# Antibody variants against an XRE family transcriptional regulator

The target is an XRE family transcriptional regulator from the Microgenomates group, or possibly one domain of it.

Target sequence (residues named without a prefix): MDKKEWEVQAKKFGRKLAMLRTERKVTQEDLSWGMQVDRTYISLLERGLRNPTLKRLWQISKVLKVPLTELVKF

Starting antibody Fv (heavy chain H: and light chain L:, each numbered sequentially): VH: QVQLVQSGAEVKKPGSSVKVSCKASGYTFTSYFTHWVRQAPGQGLEWIGVILARIDVAAYNQKFKGRATITADKSTSTAYMELSSLRSEDTAVYYCARINRAGGEYTNLLDVWGQGTLVTVSS VL: QIQLTQSPSSLSASVGDRVTITCSASSSVEYIYWYQQKPGKAPKAWIYKTSNLASGVPSRFSGSGSGTDYTLTISSLQPEDFATYYCQQNEGQTTTFGGGTKVEIK

The two are predicted to dock like this:
Amino acid sequence: MDKKEWEVQAKKFGRKLAMLRTERKVTQEDLSWGMQVDRTYISLLERGLRNPTLKRLWQISKVLKVPLTELVKF
Amino acid sequence: QVQLVQSGAEVKKPGSSVKVSCKASGYTFTSYFTHWVRQAPGQGLEWIGVILARIDVAAYNQKFKGRATITADKSTSTAYMELSSLRSEDTAVYYCARINRAGGEYTNLLDVWGQGTLVTVSS
Amino acid sequence: QIQLTQSPSSLSASVGDRVTITCSASSSVEYIYWYQQKPGKAPKAWIYKTSNLASGVPSRFSGSGSGTDYTLTISSLQPEDFATYYCQQNEGQTTTFGGGTKVEIK
């Protein structure tokens, strides 16, 4: 996977995450506490500037109460 | 008037569990983080964990994972902390406290504290 | 997890003295928070975001520092200031407190 292709996918995931989070009235701060990560991480992730691990994806699905399969459909 | 009112003192035997309540009034409970902090006699403050009731999300000090459970009841504006497998070193005053949200931004200041709940663990 | 070390653990001082309490973090933190606690009472919010006084805190109190080294200073100690002071931090969305500094009457 080249750098340009990943940048497109990372931004798509970031937008999906922001949408799922805001639909559930969860702020970036709320999500960061539930995951025990810095809020900057959430902000960067939603801007497509982070590559989340599988562990991070599971944490997000737990906090937002969204199936992991739904989360990765972007 | 913003306040947090905790349940009364408890005496417990080793190996049992305790559940402390913290009832919020005078503010929108579901919009604020509620923290749990304890203080053993003559000792300092120790963070146990936190909950945000609106989304039922709790986080814990690693030291207490597997023993502490923090929950909330939105309908009664009450947070709970349950500690299992009690030992004598769990004897402490247990506090709940709210995070300050001045100016619509978290300041991460514990600005309102409950009165504390003494839990004594003795055989 | 970031450790906070307060120094001294206790001190004796007279009314009118200048008192300085230190809080050292095991790694860099953005902000330190301070709490005052009197015997038998819950802690009170005292200083937030390193240097801002909580509501009702007298102007003789000040906070400063950055990185790993932070201080709380009382310019002229008053009788009501005899208490234990705790520092606190929240990096990584975990909370730790310093061990406390007890300020006693000489």

All structures and changes in binding described here come from computer prediction, not from laboratory measurement.

1. What happens with L:T95I, at a CDR-L3 position where threonine only grazes the target's W33? Predicted binding is improved, and this variant becomes the working design. Isoleucine rests against W33, and the backbone of L:G92 gains a hydrogen bond to D38. A larger, fully nonpolar side chain probably suits the broad tryptophan ring better.

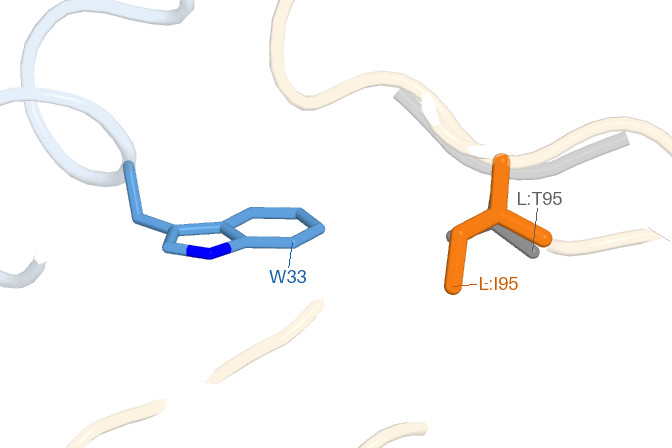
L:T95I beside W33, with the old side chain in gray, the new one in orange and the target in blue. Here and below, any dashes link polar atoms that lie close in one sampled model; a bond that most other predictions lack is treated as absent in the text.

2. Does L:G92A matter, given that this CDR-L3 glycine hydrogen-bonds to D38 through its backbone? Predicted binding is essentially unchanged, so glycine stays. Alanine makes the same bond, and its methyl group seems to add little.

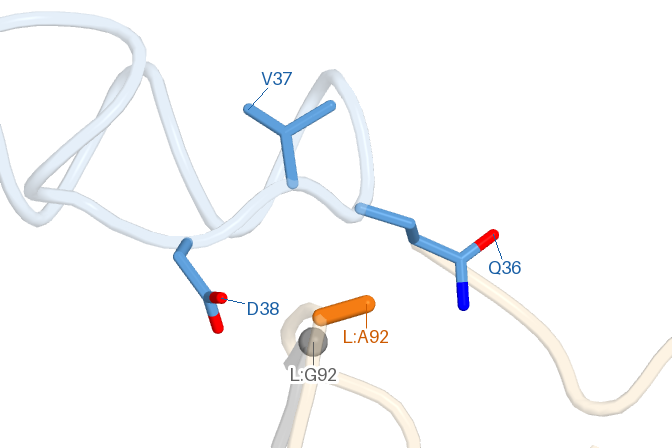
L:G92A near the target's Q36, V37 and D38.

3. In CDR-L3, L:Q93 lies against S32, W33 and Q36, hydrogen-bonding to S32 and, through its backbone, to Q36. What does L:Q93D do? The calculation strongly disfavors it and yields no reliable placement of the antibody. Aspartate may be too short to reproduce glutamine's contacts, and it brings negative charge near E29 and D38.

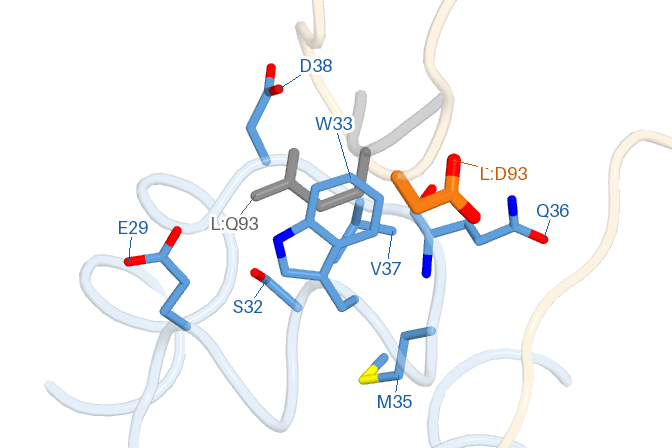
L:Q93D laid onto the earlier design's pose, with target residues including E29, S32, W33 and D38.

4. How does H:I55D fare in CDR-H2, where isoleucine touches V26 and its backbone hydrogen-bonds to K65? Predicted binding is greatly reduced. The complex cannot be modelled with confidence, but a likely cause is the exchange of a nonpolar partner for V26 for a charge close to the acidic D30.

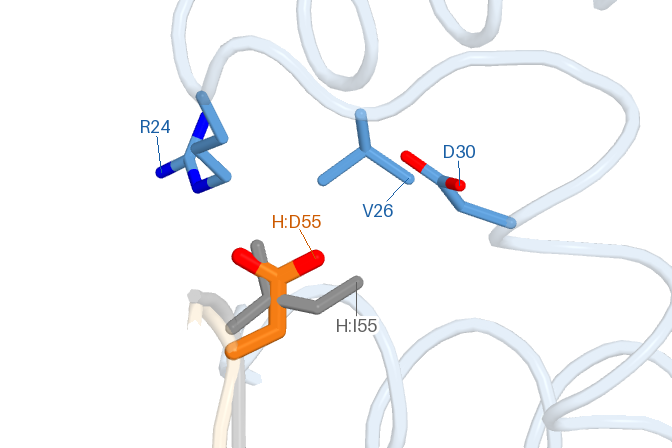
H:I55D laid onto the earlier design's pose, near the target's R24, V26 and D30.

5. What if H:I55M replaces that same neighbor of V26 with methionine? Predicted binding is reduced, and isoleucine stays. Methionine keeps the V26 contact and K65 bond and also reaches D30. Elsewhere, H:R54 meets K25, H:R101 forms a salt bridge with D30, and L:Q93 bonds to E29. These gains do not explain the result, though isoleucine's stiffer, branched shape may fit better.

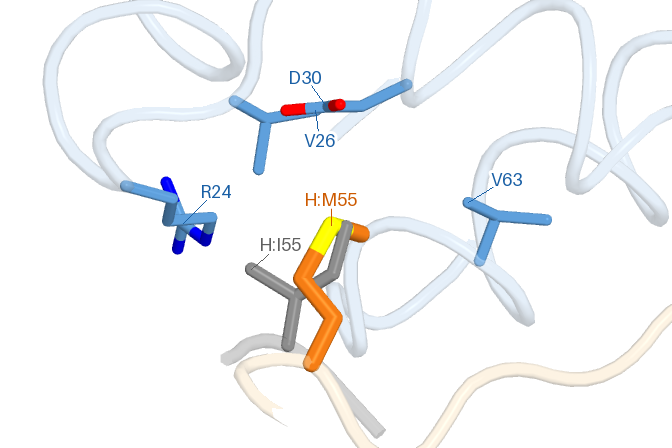
H:I55M among the target's R24, V26, D30 and V63.

6. In CDR-H3, H:N108 only brushes E29 and W33. What comes of lengthening it with H:N108Q? The calculation shows no clear preference, so asparagine remains. Glutamine reaches far enough to hydrogen-bond to E29, but that bond may merely replace bonds to water.

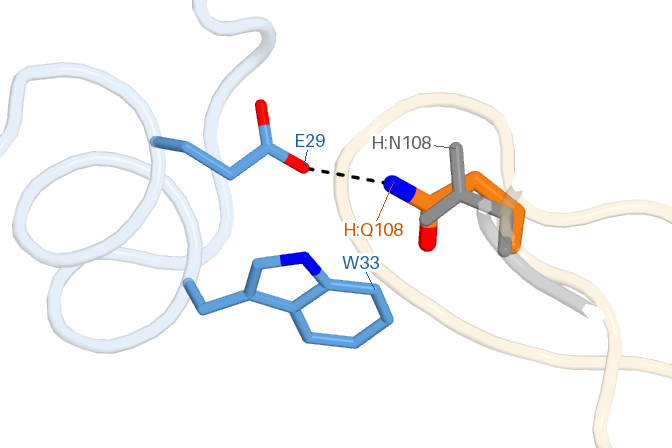
H:N108Q beside the target's E29 and W33.

7. How does L:Q93V affect the site where glutamine bonds to S32 and Q36 and leans on W33? Predicted binding is sharply reduced, and no trustworthy arrangement of the complex emerges. Valine is uncharged, which suggests that the loss of glutamine's reach and polar tip is damaging in itself.

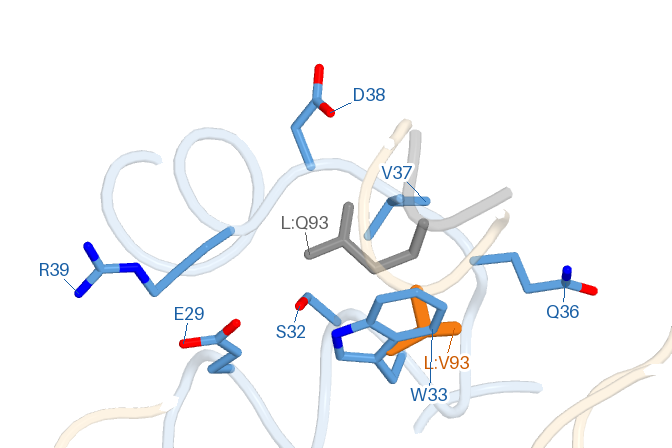
L:Q93V laid onto the earlier design's pose, with target residues including S32, W33 and Q36.

8. The CDR-L3 glutamate L:E91 sits close to D38, which is also negative. What follows from L:E91K? The substitution is favored by the calculation and joins L:T95I in the working design. Lysine makes only marginal contact with D38, so the benefit probably comes from relieving repulsion, without a salt bridge.

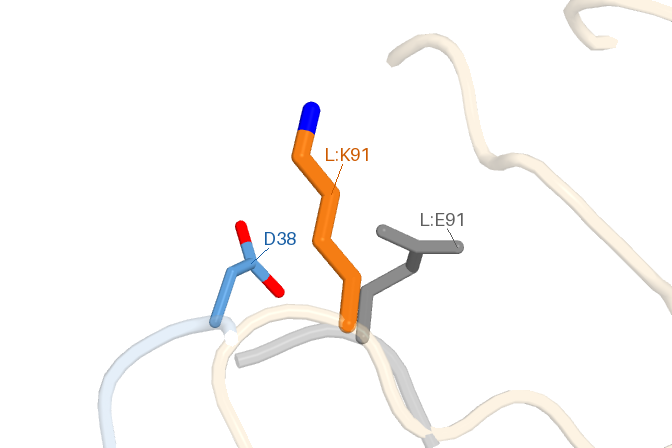
L:E91K next to the target's D38.

9. With L:Q93 now hydrogen-bonding to W33 as well as S32 and Q36, what does L:Q93W bring? Predicted binding is greatly reduced. Tryptophan touches W33, G34 and Q36 and bonds to the W33 backbone, but loses S32. The antibody shifts: W33 leaves H:H35 and H:W47 for H:L52, H:I55 and H:V57, and H:R54 loses its bond to K25. The bulky ring apparently cannot fit the original arrangement.

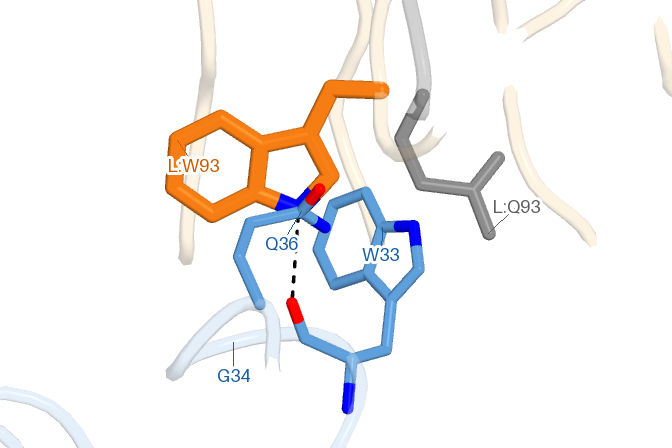
L:Q93W with the target's W33, G34 and Q36, the old binder laid onto the new pose.

10. What is the effect of L:G92I on the glycine whose backbone bonds to D38? This variant is disfavored by the calculation. Isoleucine settles against V37, while H:V57 meets V63 and L:N90 meets W33, but the D38 bond disappears. Branching so near the backbone may strain the loop.

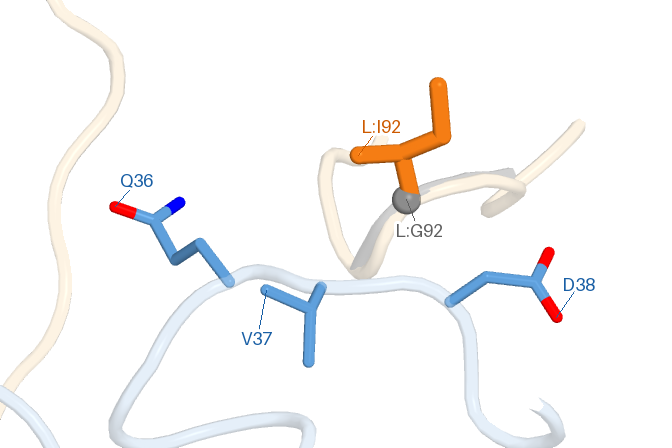
L:G92I alongside the target's Q36, V37 and D38.

11. And if L:G92F gives that same partner of D38 an aromatic ring? Predicted binding is about the same, and the substitution is not kept. Phenylalanine skims Q36 and V37, H:V57 gains contact with V63, and L:Q93 loses its bond to W33. The D38 bond is absent here too, so its loss alone is unlikely to explain the isoleucine result.

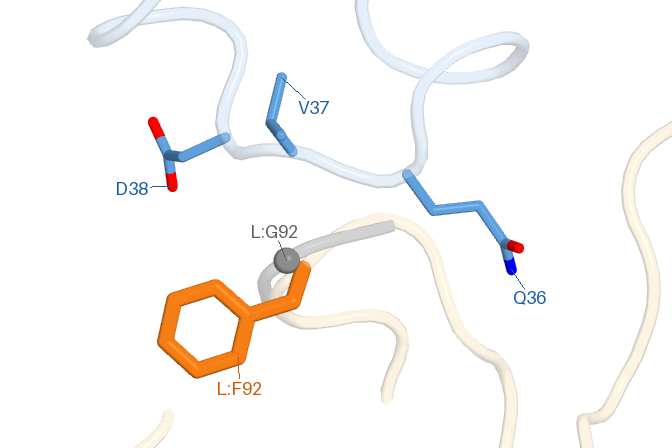
L:G92F with the target's Q36, V37 and D38.

12. How does L:G92K fare, placing a positive charge on the residue bonded to D38? Predicted binding is improved, and lysine enters the working design. The backbone bond survives, and new contacts join H:F33 to E29, H:L52 to W33 and H:V57 to V63. Meanwhile, H:R54 loses its salt bridge with D30 and H:Y106 leaves E29. Lysine forms no salt bridge itself, but may be attracted to this acidic surface from a distance.

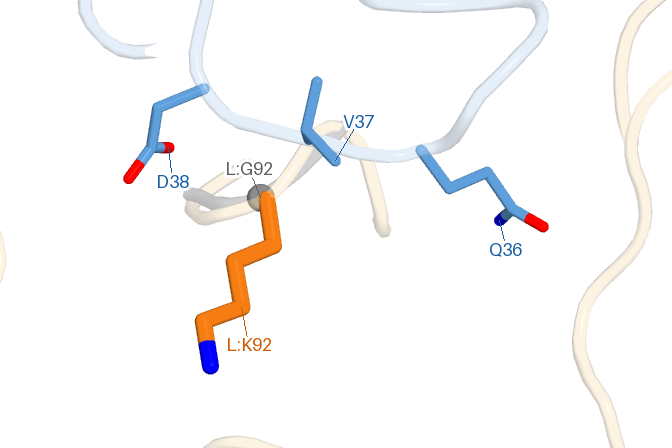
L:G92K close to the target's Q36, V37 and D38.

13. H:I55 now touches both V26 and D30, with its backbone still bonded to K65. What does H:I55R do? It is strongly disfavored by the calculation. Arginine keeps the K65 bond and adds one to the R24 backbone, but gives up V26 and D30. H:Y106 gains contacts with E29 and D30, while H:R101 loses its D30 salt bridge and H:L52 leaves W33. Together with aspartate and methionine, this suggests a site suited to a compact nonpolar residue.

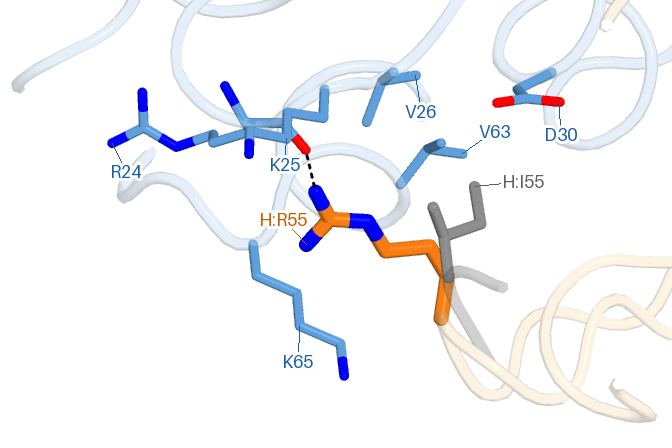
H:I55R among target residues including R24, V26, D30 and K65.

14. What about L:T94Y, where the CDR-L3 threonine hydrogen-bonds to Q36? Predicted binding is reduced, so threonine stays. Tyrosine hardly meets Q36, H:F33 parts from E29 and D30, and H:L52 parts from W33, although H:R54 regains D30 and H:Y106 regains E29. Both side chains carry a hydroxyl, but tyrosine probably holds it too far out to make the bond.

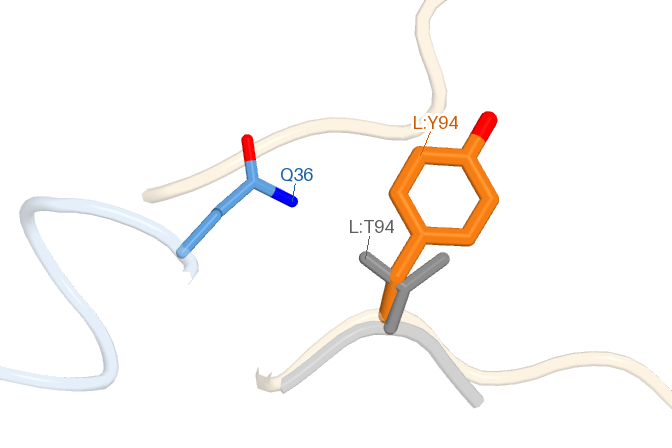
L:T94Y beside the target's Q36.

15. How does the working design respond to L:Q93I, at the glutamine spanning S32, W33 and Q36? There is a large reduction in predicted binding. Isoleucine still touches W33 and Q36, but the hydrogen bonds to S32 and Q36 vanish. The antibody moves, separating H:H35 from W33 and H:F33 from E29 and D30. Nonpolar contact alone seems insufficient here.

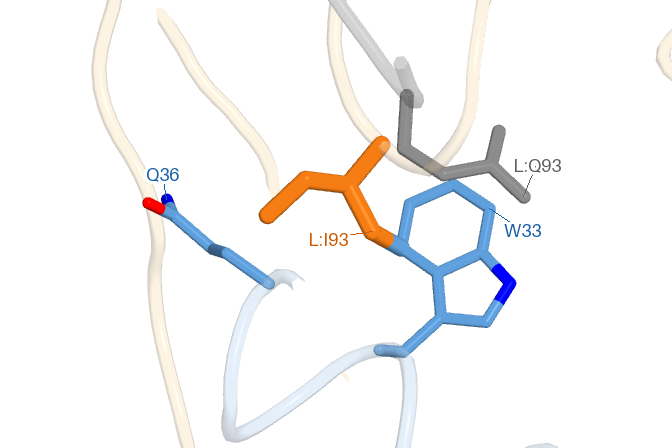
L:Q93I with the target's W33 and Q36, the old binder laid onto the new pose.

16. In CDR-H2, H:L52 lies against D30 and W33. Does H:L52M make a difference? Predicted binding is effectively unchanged, and leucine is retained. Methionine touches the same residues, and H:R54 recovers its salt bridge with D30. This position appears to accept either nonpolar shape.

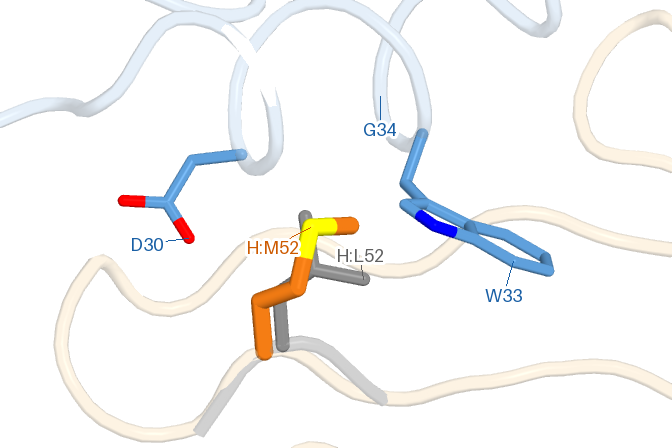
H:L52M near the target's D30, W33 and G34.

17. What does L:Q93V do now that L:K91 and L:K92 precede the glutamine, which still bonds to S32 and Q36? The calculation again strongly disfavors it. Valine contacts W33 and Q36 without either hydrogen bond. H:Y106 regains E29, but H:F33 loses E29 and D30, and H:R101 loses its salt bridge. The lysines apparently cannot make up for the missing glutamine.

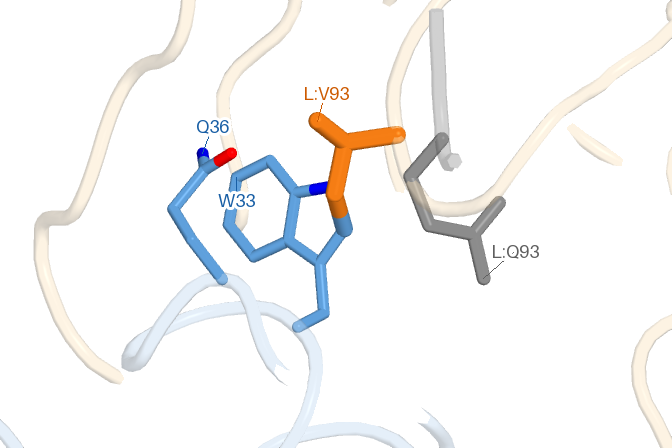
L:Q93V with the target's W33 and Q36, the old binder laid onto the new pose.

18. What happens when L:Q93Y offers S32, W33 and Q36 a ring with a polar tip in place of glutamine? Predicted binding is greatly reduced. Tyrosine spreads across E29, S32, W33, V37 and D38 and keeps the backbone bond to Q36, but not the bond to S32. H:L52 leaves W33, and H:R54 replaces H:R101 as the salt-bridge partner of D30. Broad contact probably counts for less here than glutamine's precise fit.

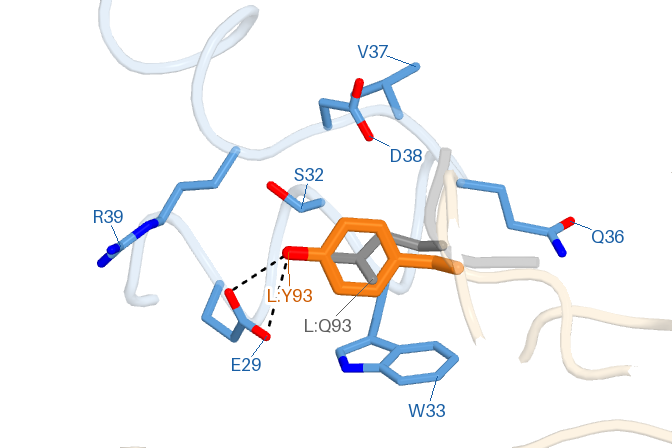
L:Q93Y among target residues including E29, S32, W33, Q36 and D38.

The best design in the series is variant 12, which carries L:T95I, L:E91K and L:G92K. Its predicted binding is greatly improved over the start, and its interface is modelled with confidence.

Final sequence: VH: QVQLVQSGAEVKKPGSSVKVSCKASGYTFTSYFTHWVRQAPGQGLEWIGVILARIDVAAYNQKFKGRATITADKSTSTAYMELSSLRSEDTAVYYCARINRAGGEYTNLLDVWGQGTLVTVSS VL: QIQLTQSPSSLSASVGDRVTITCSASSSVEYIYWYQQKPGKAPKAWIYKTSNLASGVPSRFSGSGSGTDYTLTISSLQPEDFATYYCQQNKKQTITFGGGTKVEIK

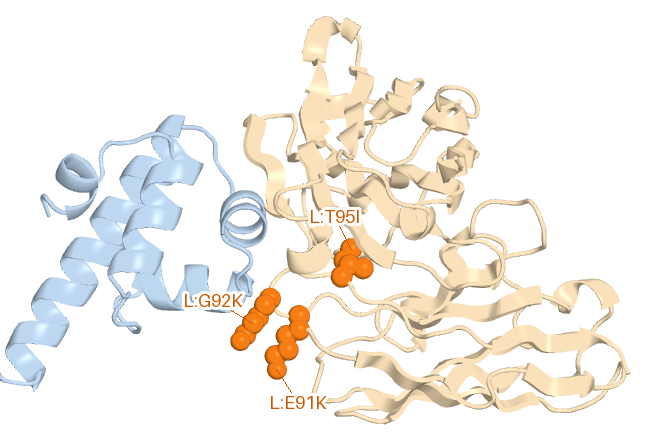
The whole final complex, with the target in pale blue, the binder in pale orange and the side chains that differ from the start as orange spheres.

Against this target, the predictions favor surrounding W33 with rings and nonpolar side chains, here H:F33, H:H35, H:L52 and L:I95. Beside them, they favor glutamine at L:93, bonding to S32 and Q36, and threonine at L:94, bonding to Q36, which also meets H:A59 and the H:Y60 backbone. Isoleucine is preferred at H:55, against V26, while H:R101 supplies a positive partner for D30. Near D38, lysine is favored at both L:91 and L:92.

The calculations argue against replacing L:Q93, against either charge or methionine at H:55, and against glutamate at L:91, isoleucine at L:92 and tyrosine at L:94. Extra contacts alone are a poor guide, since several variants gain them with no improvement in predicted binding.